Biochemist: The target is the disease resistance R13L4/SHOC-2-like LRR domain-containing protein from Stephania.

Target sequence: MELHLDRFMSDGYTSATSAHEWLSVIASAKLHHLQVLTLRGCELGGSIGTSLLNLSSLSHLDLSYNDITHFPQQMFHLPNLKVLDLSYNTHLTGSLPEFPPGTALQQLFLAYTNYTGRIPDSIGNLKQLTDFQIDSCGFFGPLPHSFGNLGNWRLAVYK

Starting minibinder: SREQKSMEGHRLIMEVMRQSAGLDDGTVAEIDAKIAALDAVMGNPGEPEEIRAAKSRALFLEVAAIFKAQSEENEARQRRAQ

Computed backbone of the complex, before any changes:
Amino acid sequence: MELHLDRFMSDGYTSATSAHEWLSVIASAKLHHLQVLTLRGCELGGSIGTSLLNLSSLSHLDLSYNDITHFPQQMFHLPNLKVLDLSYNTHLTGSLPEFPPGTALQQLFLAYTNYTGRIPDSIGNLKQLTDFQIDSCGFFGPLPHSFGNLGNWRLAVYK
Amino acid sequence: SREQKSMEGHRLIMEVMRQSAGLDDGTVAEIDAKIAALDAVMGNPGEPEEIRAAKSRALFLEVAAIFKAQSEENEARQRRAQ
Repeated sequence: MELHLDRFMSDGYTSATSAHEWLSVIASAKLHHLQVLTLRGCELGGSIGTSLLNLSSLSHLDLSYNDITHFPQQMFHLPNLKVLDLSYNTHLTGSLPEFPPGTALQQLFLAYTNYTGRIPDSIGNLKQLTDFQIDSCGFFGPLPHSFGNLGNWRLAVYK
Repeated sequence: SREQKSMEGHRLIMEVMRQSAGLDDGTVAEIDAKIAALDAVMGNPGEPEEIRAAKSRALFLEVAAIFKAQSEENEARQRRAQ
């Protein structure tokens, strides 16, 4: 079950209130079978709430090109979440959580966000990771040795 | 138009809710009636788009409440059965 709302947004129409209302309704309605949610370029601002954790079947979440400032770390551990795109939220602050074994992420796009800190060694537990894009973020320190454990993945340059 | 796209977005979300599993027949019928009412609102050239969009939002929120109530009742029934 897929819900692509960005195709119904037009230039200059969607207020932050309208897109936040749709997201709030979707999360509080507990659409347990929703797998794909896209709200790309919907002028979403502020913090994303933890009520999105109700979307337990969610496999693809695209919130790119918004004005989000905070995103709950618990979302990275949604049991079925394979694709997470937070790119081009230039004021989005945060750090990566630990990634326990069994974390489902395959594609993680954080480019052009204010994510910072070290990449945790547990990133190597993401055995199905194929895309890890962190260019123009605030990450520092060396890449963990566990990156050598990942078979087929692409790293965007980080700065 | 922006109002037209907003009403189309409401309709899509309502349809996703309607197609979800675990809805009682009465709930499905009520949601179907609200979607039909939204289609009538969207097709009414006699009202300004801003008024039609406000009616669309009201129908959208009504369906969301109906669906949420069904979902909460399903969860409560599941817990009582354990």

Structural biologist: All structures and binding outcomes here are computational predictions, and none has been measured.

Biochemist: What happens when the first trial combines H10Y and E75S in the binder?

Structural biologist: The pair is predicted to be strongly deleterious. The binder's His10, in helix 1, originally hydrogen-bonds to and rests against target Trp22, while its Glu75, in helix 3, forms a salt bridge with target Lys30. The variant has no reliable placement, and either mutation could be responsible.

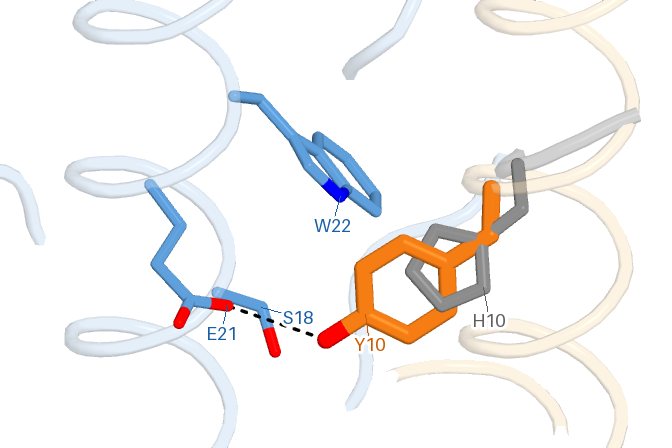
H10Y beside target Ser18, Glu21 and Trp22, with the old side chain gray, the new one orange and target residues blue. Here and below, any dashes link polar atoms that lie close in one sampled model; the description keeps to bonds found in a majority of the models.

Biochemist: How does R57K fare, in helix 3?

Structural biologist: It is expected to reduce affinity sharply. Binder Arg57 pairs with target Glu21, and with lysine the docking becomes uncertain. The charge is preserved, so arginine's reach or broader hydrogen-bonding group may matter.

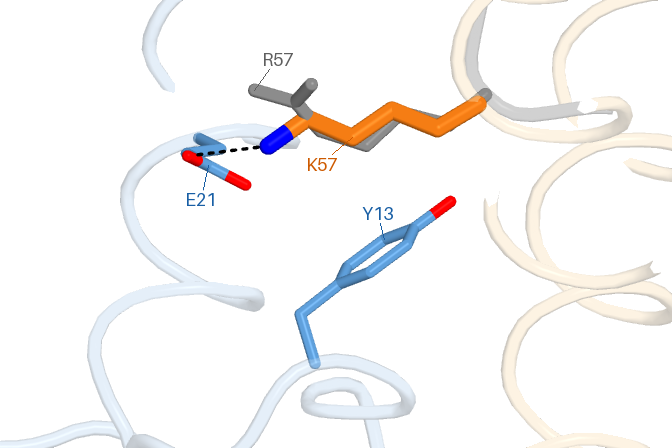
R57K with target Tyr13 and Glu21.

Biochemist: And V16W, in helix 1?

Structural biologist: It is predicted to destabilize the complex greatly. Binder Val16 sits against target Met1, whereas the tryptophan variant finds no convincing fit. Its indole is probably too bulky here.

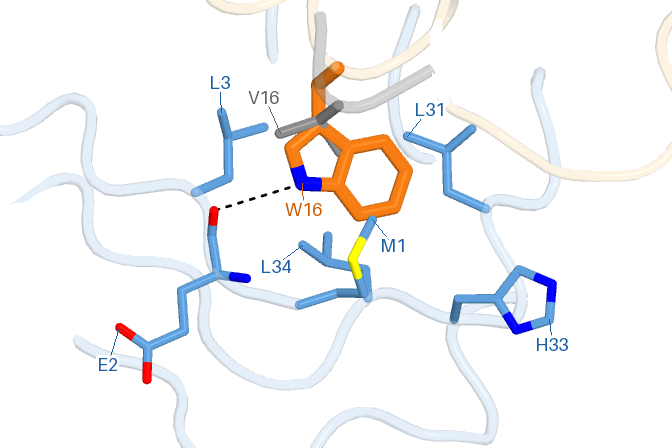
V16W among target Met1, Glu2, Leu3, Leu31, His33 and Leu34.

Biochemist: What about E75Y?

Structural biologist: That is inferior by the score. Uncharged tyrosine gives up the bridge to target Lys30 and finds no lasting partner. Binder Glu8 and Leu12 also lose touch with target Phe8 and Leu3, respectively.

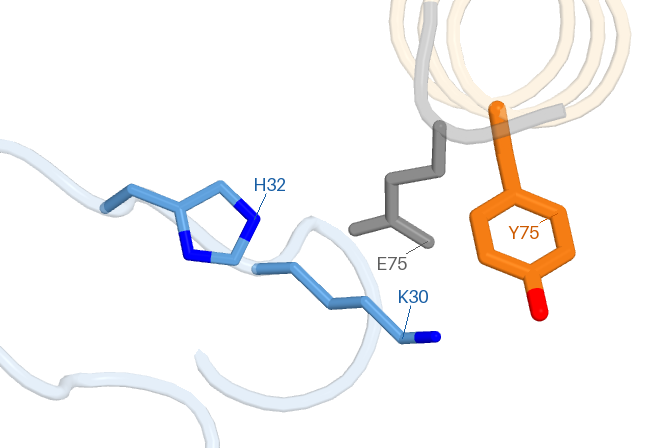
E75Y near target Lys30 and His32.

Biochemist: Suppose R57P comes with F67M?

Structural biologist: Predicted affinity falls steeply. No dependable arrangement replaces the one where binder Arg57 meets target Glu21 and binder Phe67 lies against target Ala29 and Leu31. Proline removes the charge and may disrupt helix 3, while methionine removes a flat ring, but their effects are inseparable.

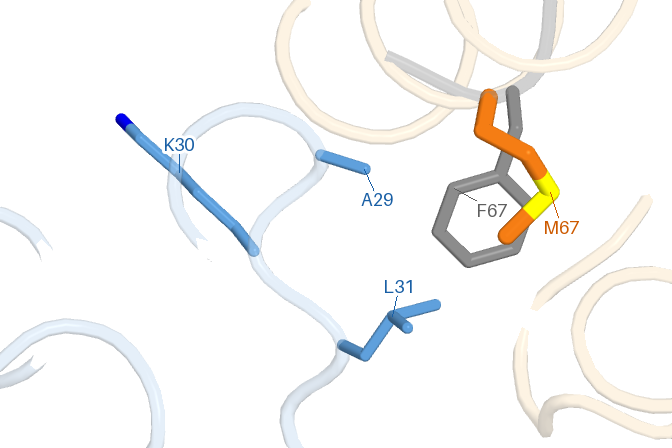
F67M, laid onto the earlier design's pose, with target Ala29, Lys30 and Leu31.

Biochemist: What do K5E and F67H do together?

Structural biologist: They are predicted to be highly deleterious. Binder Lys5, in helix 1, had leaned on target Phe8, and the variant cannot be positioned with confidence. Either the charge reversal or a polar ring facing target Ala29 and Leu31 could explain it.

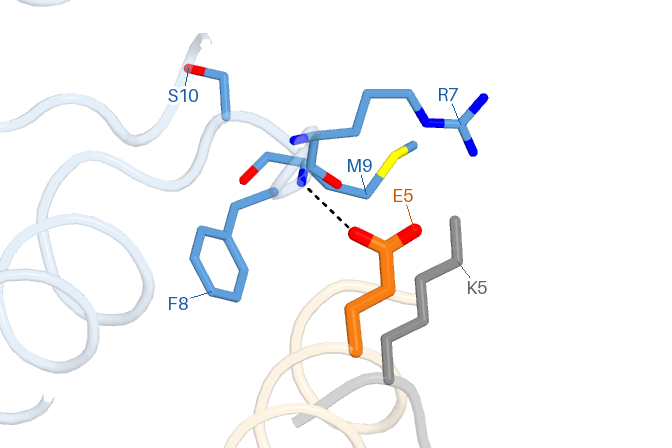
K5E near target Arg7, Phe8, Met9 and Ser10.

Biochemist: How about H10S?

Structural biologist: It is predicted to be beneficial and becomes the incumbent. Serine keeps the hydrogen bond to target Trp22 without histidine's packing. Binder Ser6 gains a hydrogen bond to the target's Thr17 backbone, and binder Ala53 and Arg57 reach target Ala16 and Thr17, respectively. Some contacts with target Phe8 and Leu3 disappear. The smaller side chain may let the binder settle closer to the loop holding Thr17.

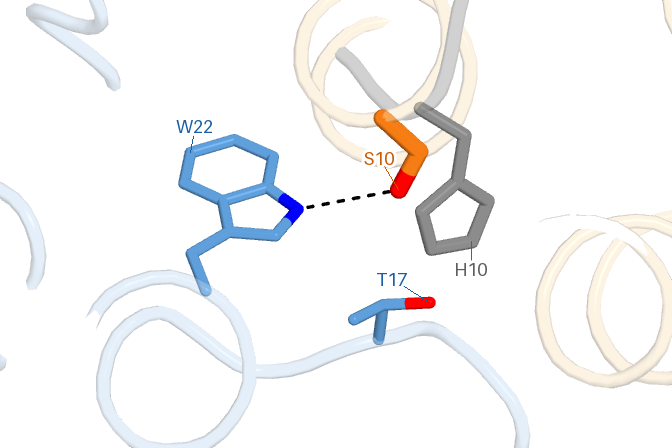
H10S with target Thr17 and Trp22.

Biochemist: With Ser10 in place, what comes of E8R and R57Y?

Structural biologist: The variant is far inferior by the score, and its position is unresolved. Binder Glu8 has no persistent partner in the incumbent, whereas Arg57 touches target Thr17 and pairs with Glu21. Tyrosine cannot form that salt bridge, a plausible cause, though E8R may contribute.

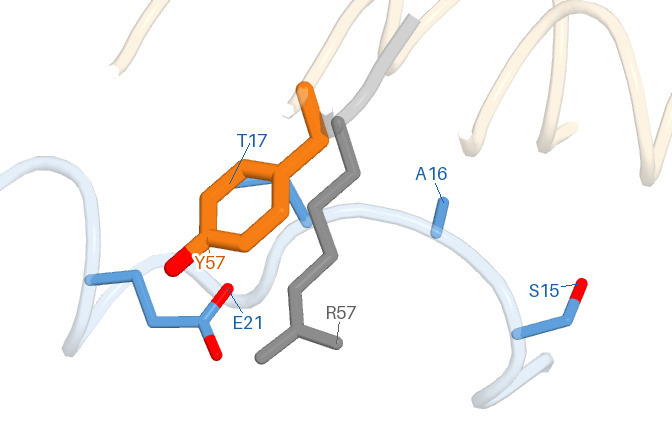
R57Y with target Ser15, Ala16, Thr17 and Glu21.

Biochemist: And E3L with S6N, early in helix 1?

Structural biologist: They are expected to enhance affinity, and both join Ser10 in the incumbent. Binder Glu3 only grazed target Thr14, but leucine lays a nonpolar surface against target Tyr13. Binder Asn6 retains the bond to the target's Thr17 backbone and adds contact with Phe8. Binder Glu49 and Glu50 also close around target Tyr13. Fuller coverage of this loop probably helps, though neither mutation can be credited alone.

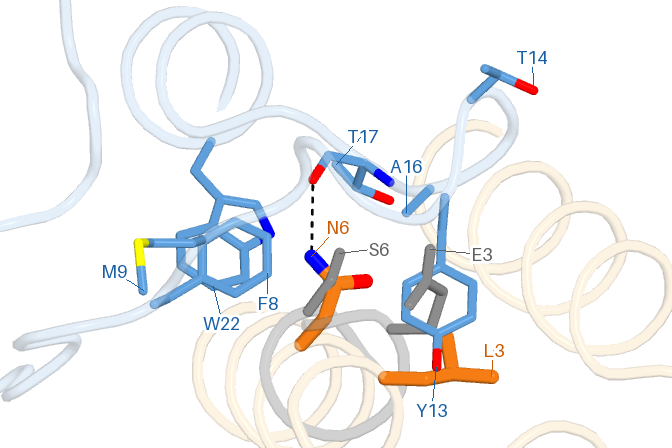
S6N and E3L with target Phe8, Met9, Tyr13, Thr14, Ala16, Thr17 and Trp22.

Biochemist: What follows from M17F in helix 1 plus K68I in helix 3?

Structural biologist: They are predicted to destabilize the complex. Binder Met17 touches target Val25, and phenylalanine extends this to Ala29 and Leu31. Binder Ile68 meets target Ser28 and Ala29, where lysine had no stable contact. However, binder Glu50 loses its hold on target Tyr13 and Ser15, so the added packing may come at the loop's expense.

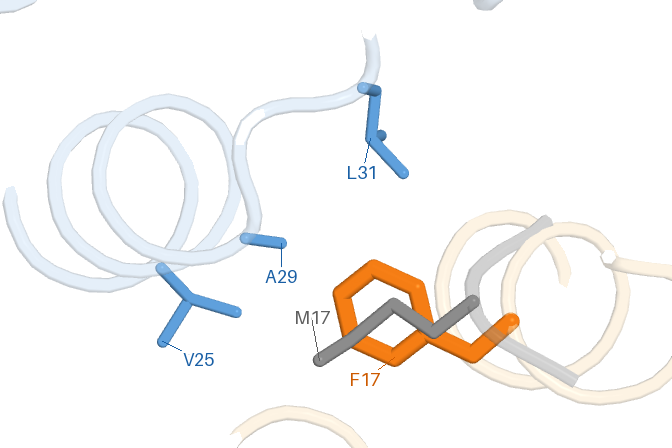
M17F with target Val25, Ala29 and Leu31.

Biochemist: Does D25G, in helix 2, matter?

Structural biologist: It is predicted to be neutral, so the incumbent stays. Neither residue engages the target consistently. Binder Glu49 releases target Tyr13 and binder Ala53 leaves target Ser15, suggesting those contacts are dispensable.

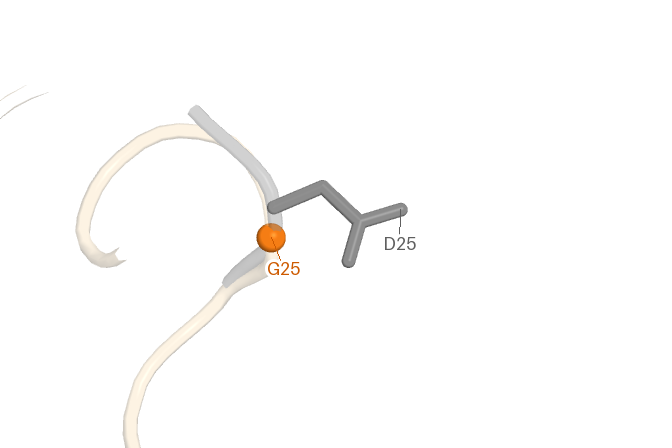
D25G, with no target residue close enough to draw.

Biochemist: What if M17F accompanies R57K?

Structural biologist: Affinity is expected to drop. Binder Phe17 again spans target Val25, Ala29 and Leu31. Binder Lys57 keeps arginine's contact with target Thr17 and bridge to Glu21, but misses Ala16. Lysine can therefore supply the charge pairing, and the contacts do not reveal which mutation causes the decline.

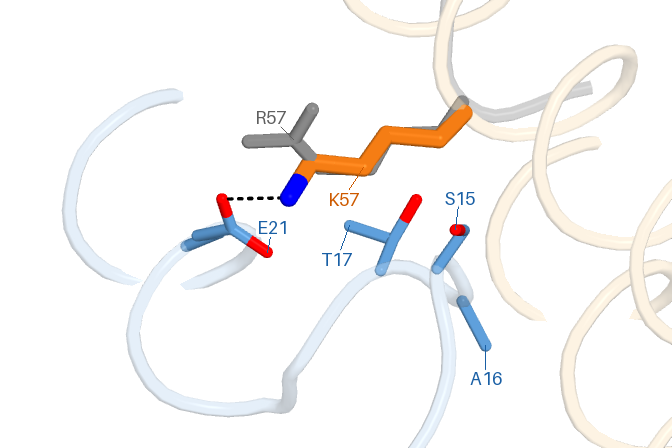
R57K with target Ser15, Ala16, Thr17 and Glu21.

Biochemist: Where does S10Y land?

Structural biologist: Far below the incumbent by the score. Tyrosine presses against target Trp22 but loses serine's hydrogen bond. Despite some new contacts, binder Arg2 parts from target Asp11, Asn6 loses its bond to target Thr17, and Met17 leaves target Val25. The large ring likely displaces helix 1.

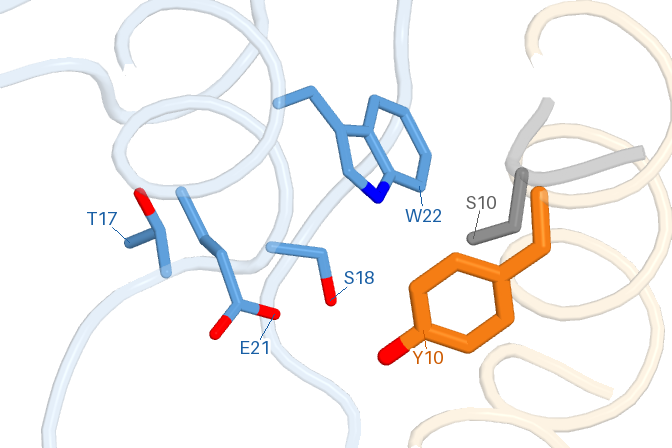
S10Y with target Thr17, Ser18, Glu21 and Trp22.

Biochemist: How do Q19E and F67Y compare?

Structural biologist: Together they are predicted to be deleterious. Binder position 19, in helix 1, has no regular partner either way, and Tyr67 touches target Ala29 as phenylalanine does. Binder Glu49 loses target Tyr13, and Glu50 loses a backbone bond to target Ser15. These distant changes offer no clear explanation.

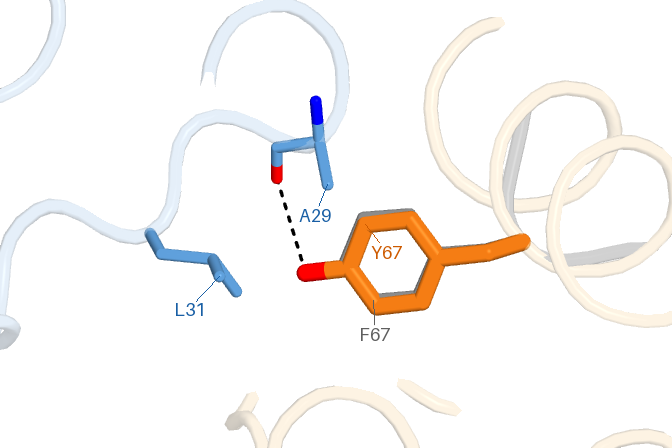
F67Y with target Ala29 and Leu31.

Biochemist: And N6E with S10Q?

Structural biologist: They are expected to reduce affinity greatly. Binder Glu6 trades asparagine's contacts with target Phe8 and Thr17 for Ser18, while Gln10 touches target Trp22 without serine's hydrogen bond. The binder shifts, its Arg2 leaving target Met9 and Asp11. Both side chains may be too long to preserve the fit.

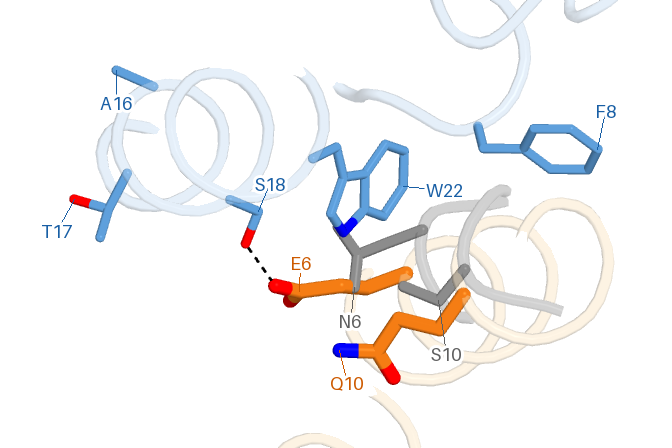
N6E and S10Q with target Phe8, Ala16, Thr17, Ser18 and Trp22.

Biochemist: Which design is best overall?

Structural biologist: The one carrying H10S, E3L and S6N, which is far superior to the start by the score and has a confidently predicted interface.

Its sequence is: SRLQKNMEGSRLIMEVMRQSAGLDDGTVAEIDAKIAALDAVMGNPGEPEEIRAAKSRALFLEVAAIFKAQSEENEARQRRAQ

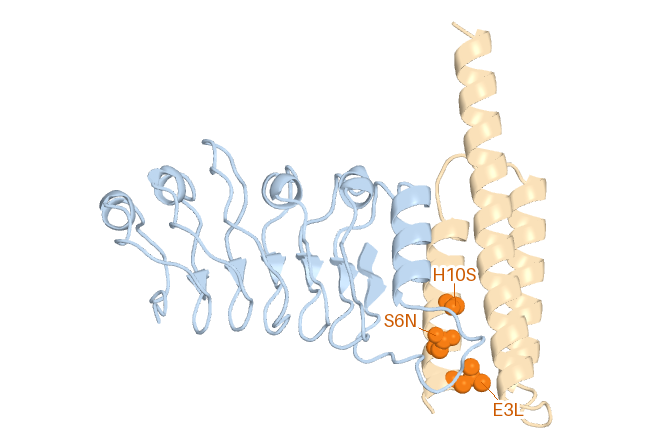
The final complex, with the target pale blue, the binder pale orange and side chains differing from the start as orange spheres.

Biochemist: So what does this target want from a binder?

Structural biologist: The predictions favor a nonpolar core on helices 1 and 3. Binder Leu12, Ile13 and Val16 cover the patch formed by target Met1, Leu3 and Leu5. Binder Ile13, Met17, Phe60, Ala64 and Phe67 line the target helix bearing Trp22, Val25, Ile26 and Ala29.

Around that core, they favor a small hydrogen-bonding serine at binder position 10, facing target Trp22, and arginine at 57, paired with target Glu21. Along the target's loop, the preferred combination has binder Arg2 at Asp11, nonpolar Leu3 at Tyr13, Asn6 at Phe8 and the Thr17 backbone, and Glu50 hydrogen-bonding to Ser15.

They disfavor large rings at binder positions 10 and 16, lysine at 57 and tyrosine at 75. Variants replacing binder Met17 or Phe67 also score worse, though always alongside another mutation, so extra hydrophobic contact is no guarantee of better predicted binding.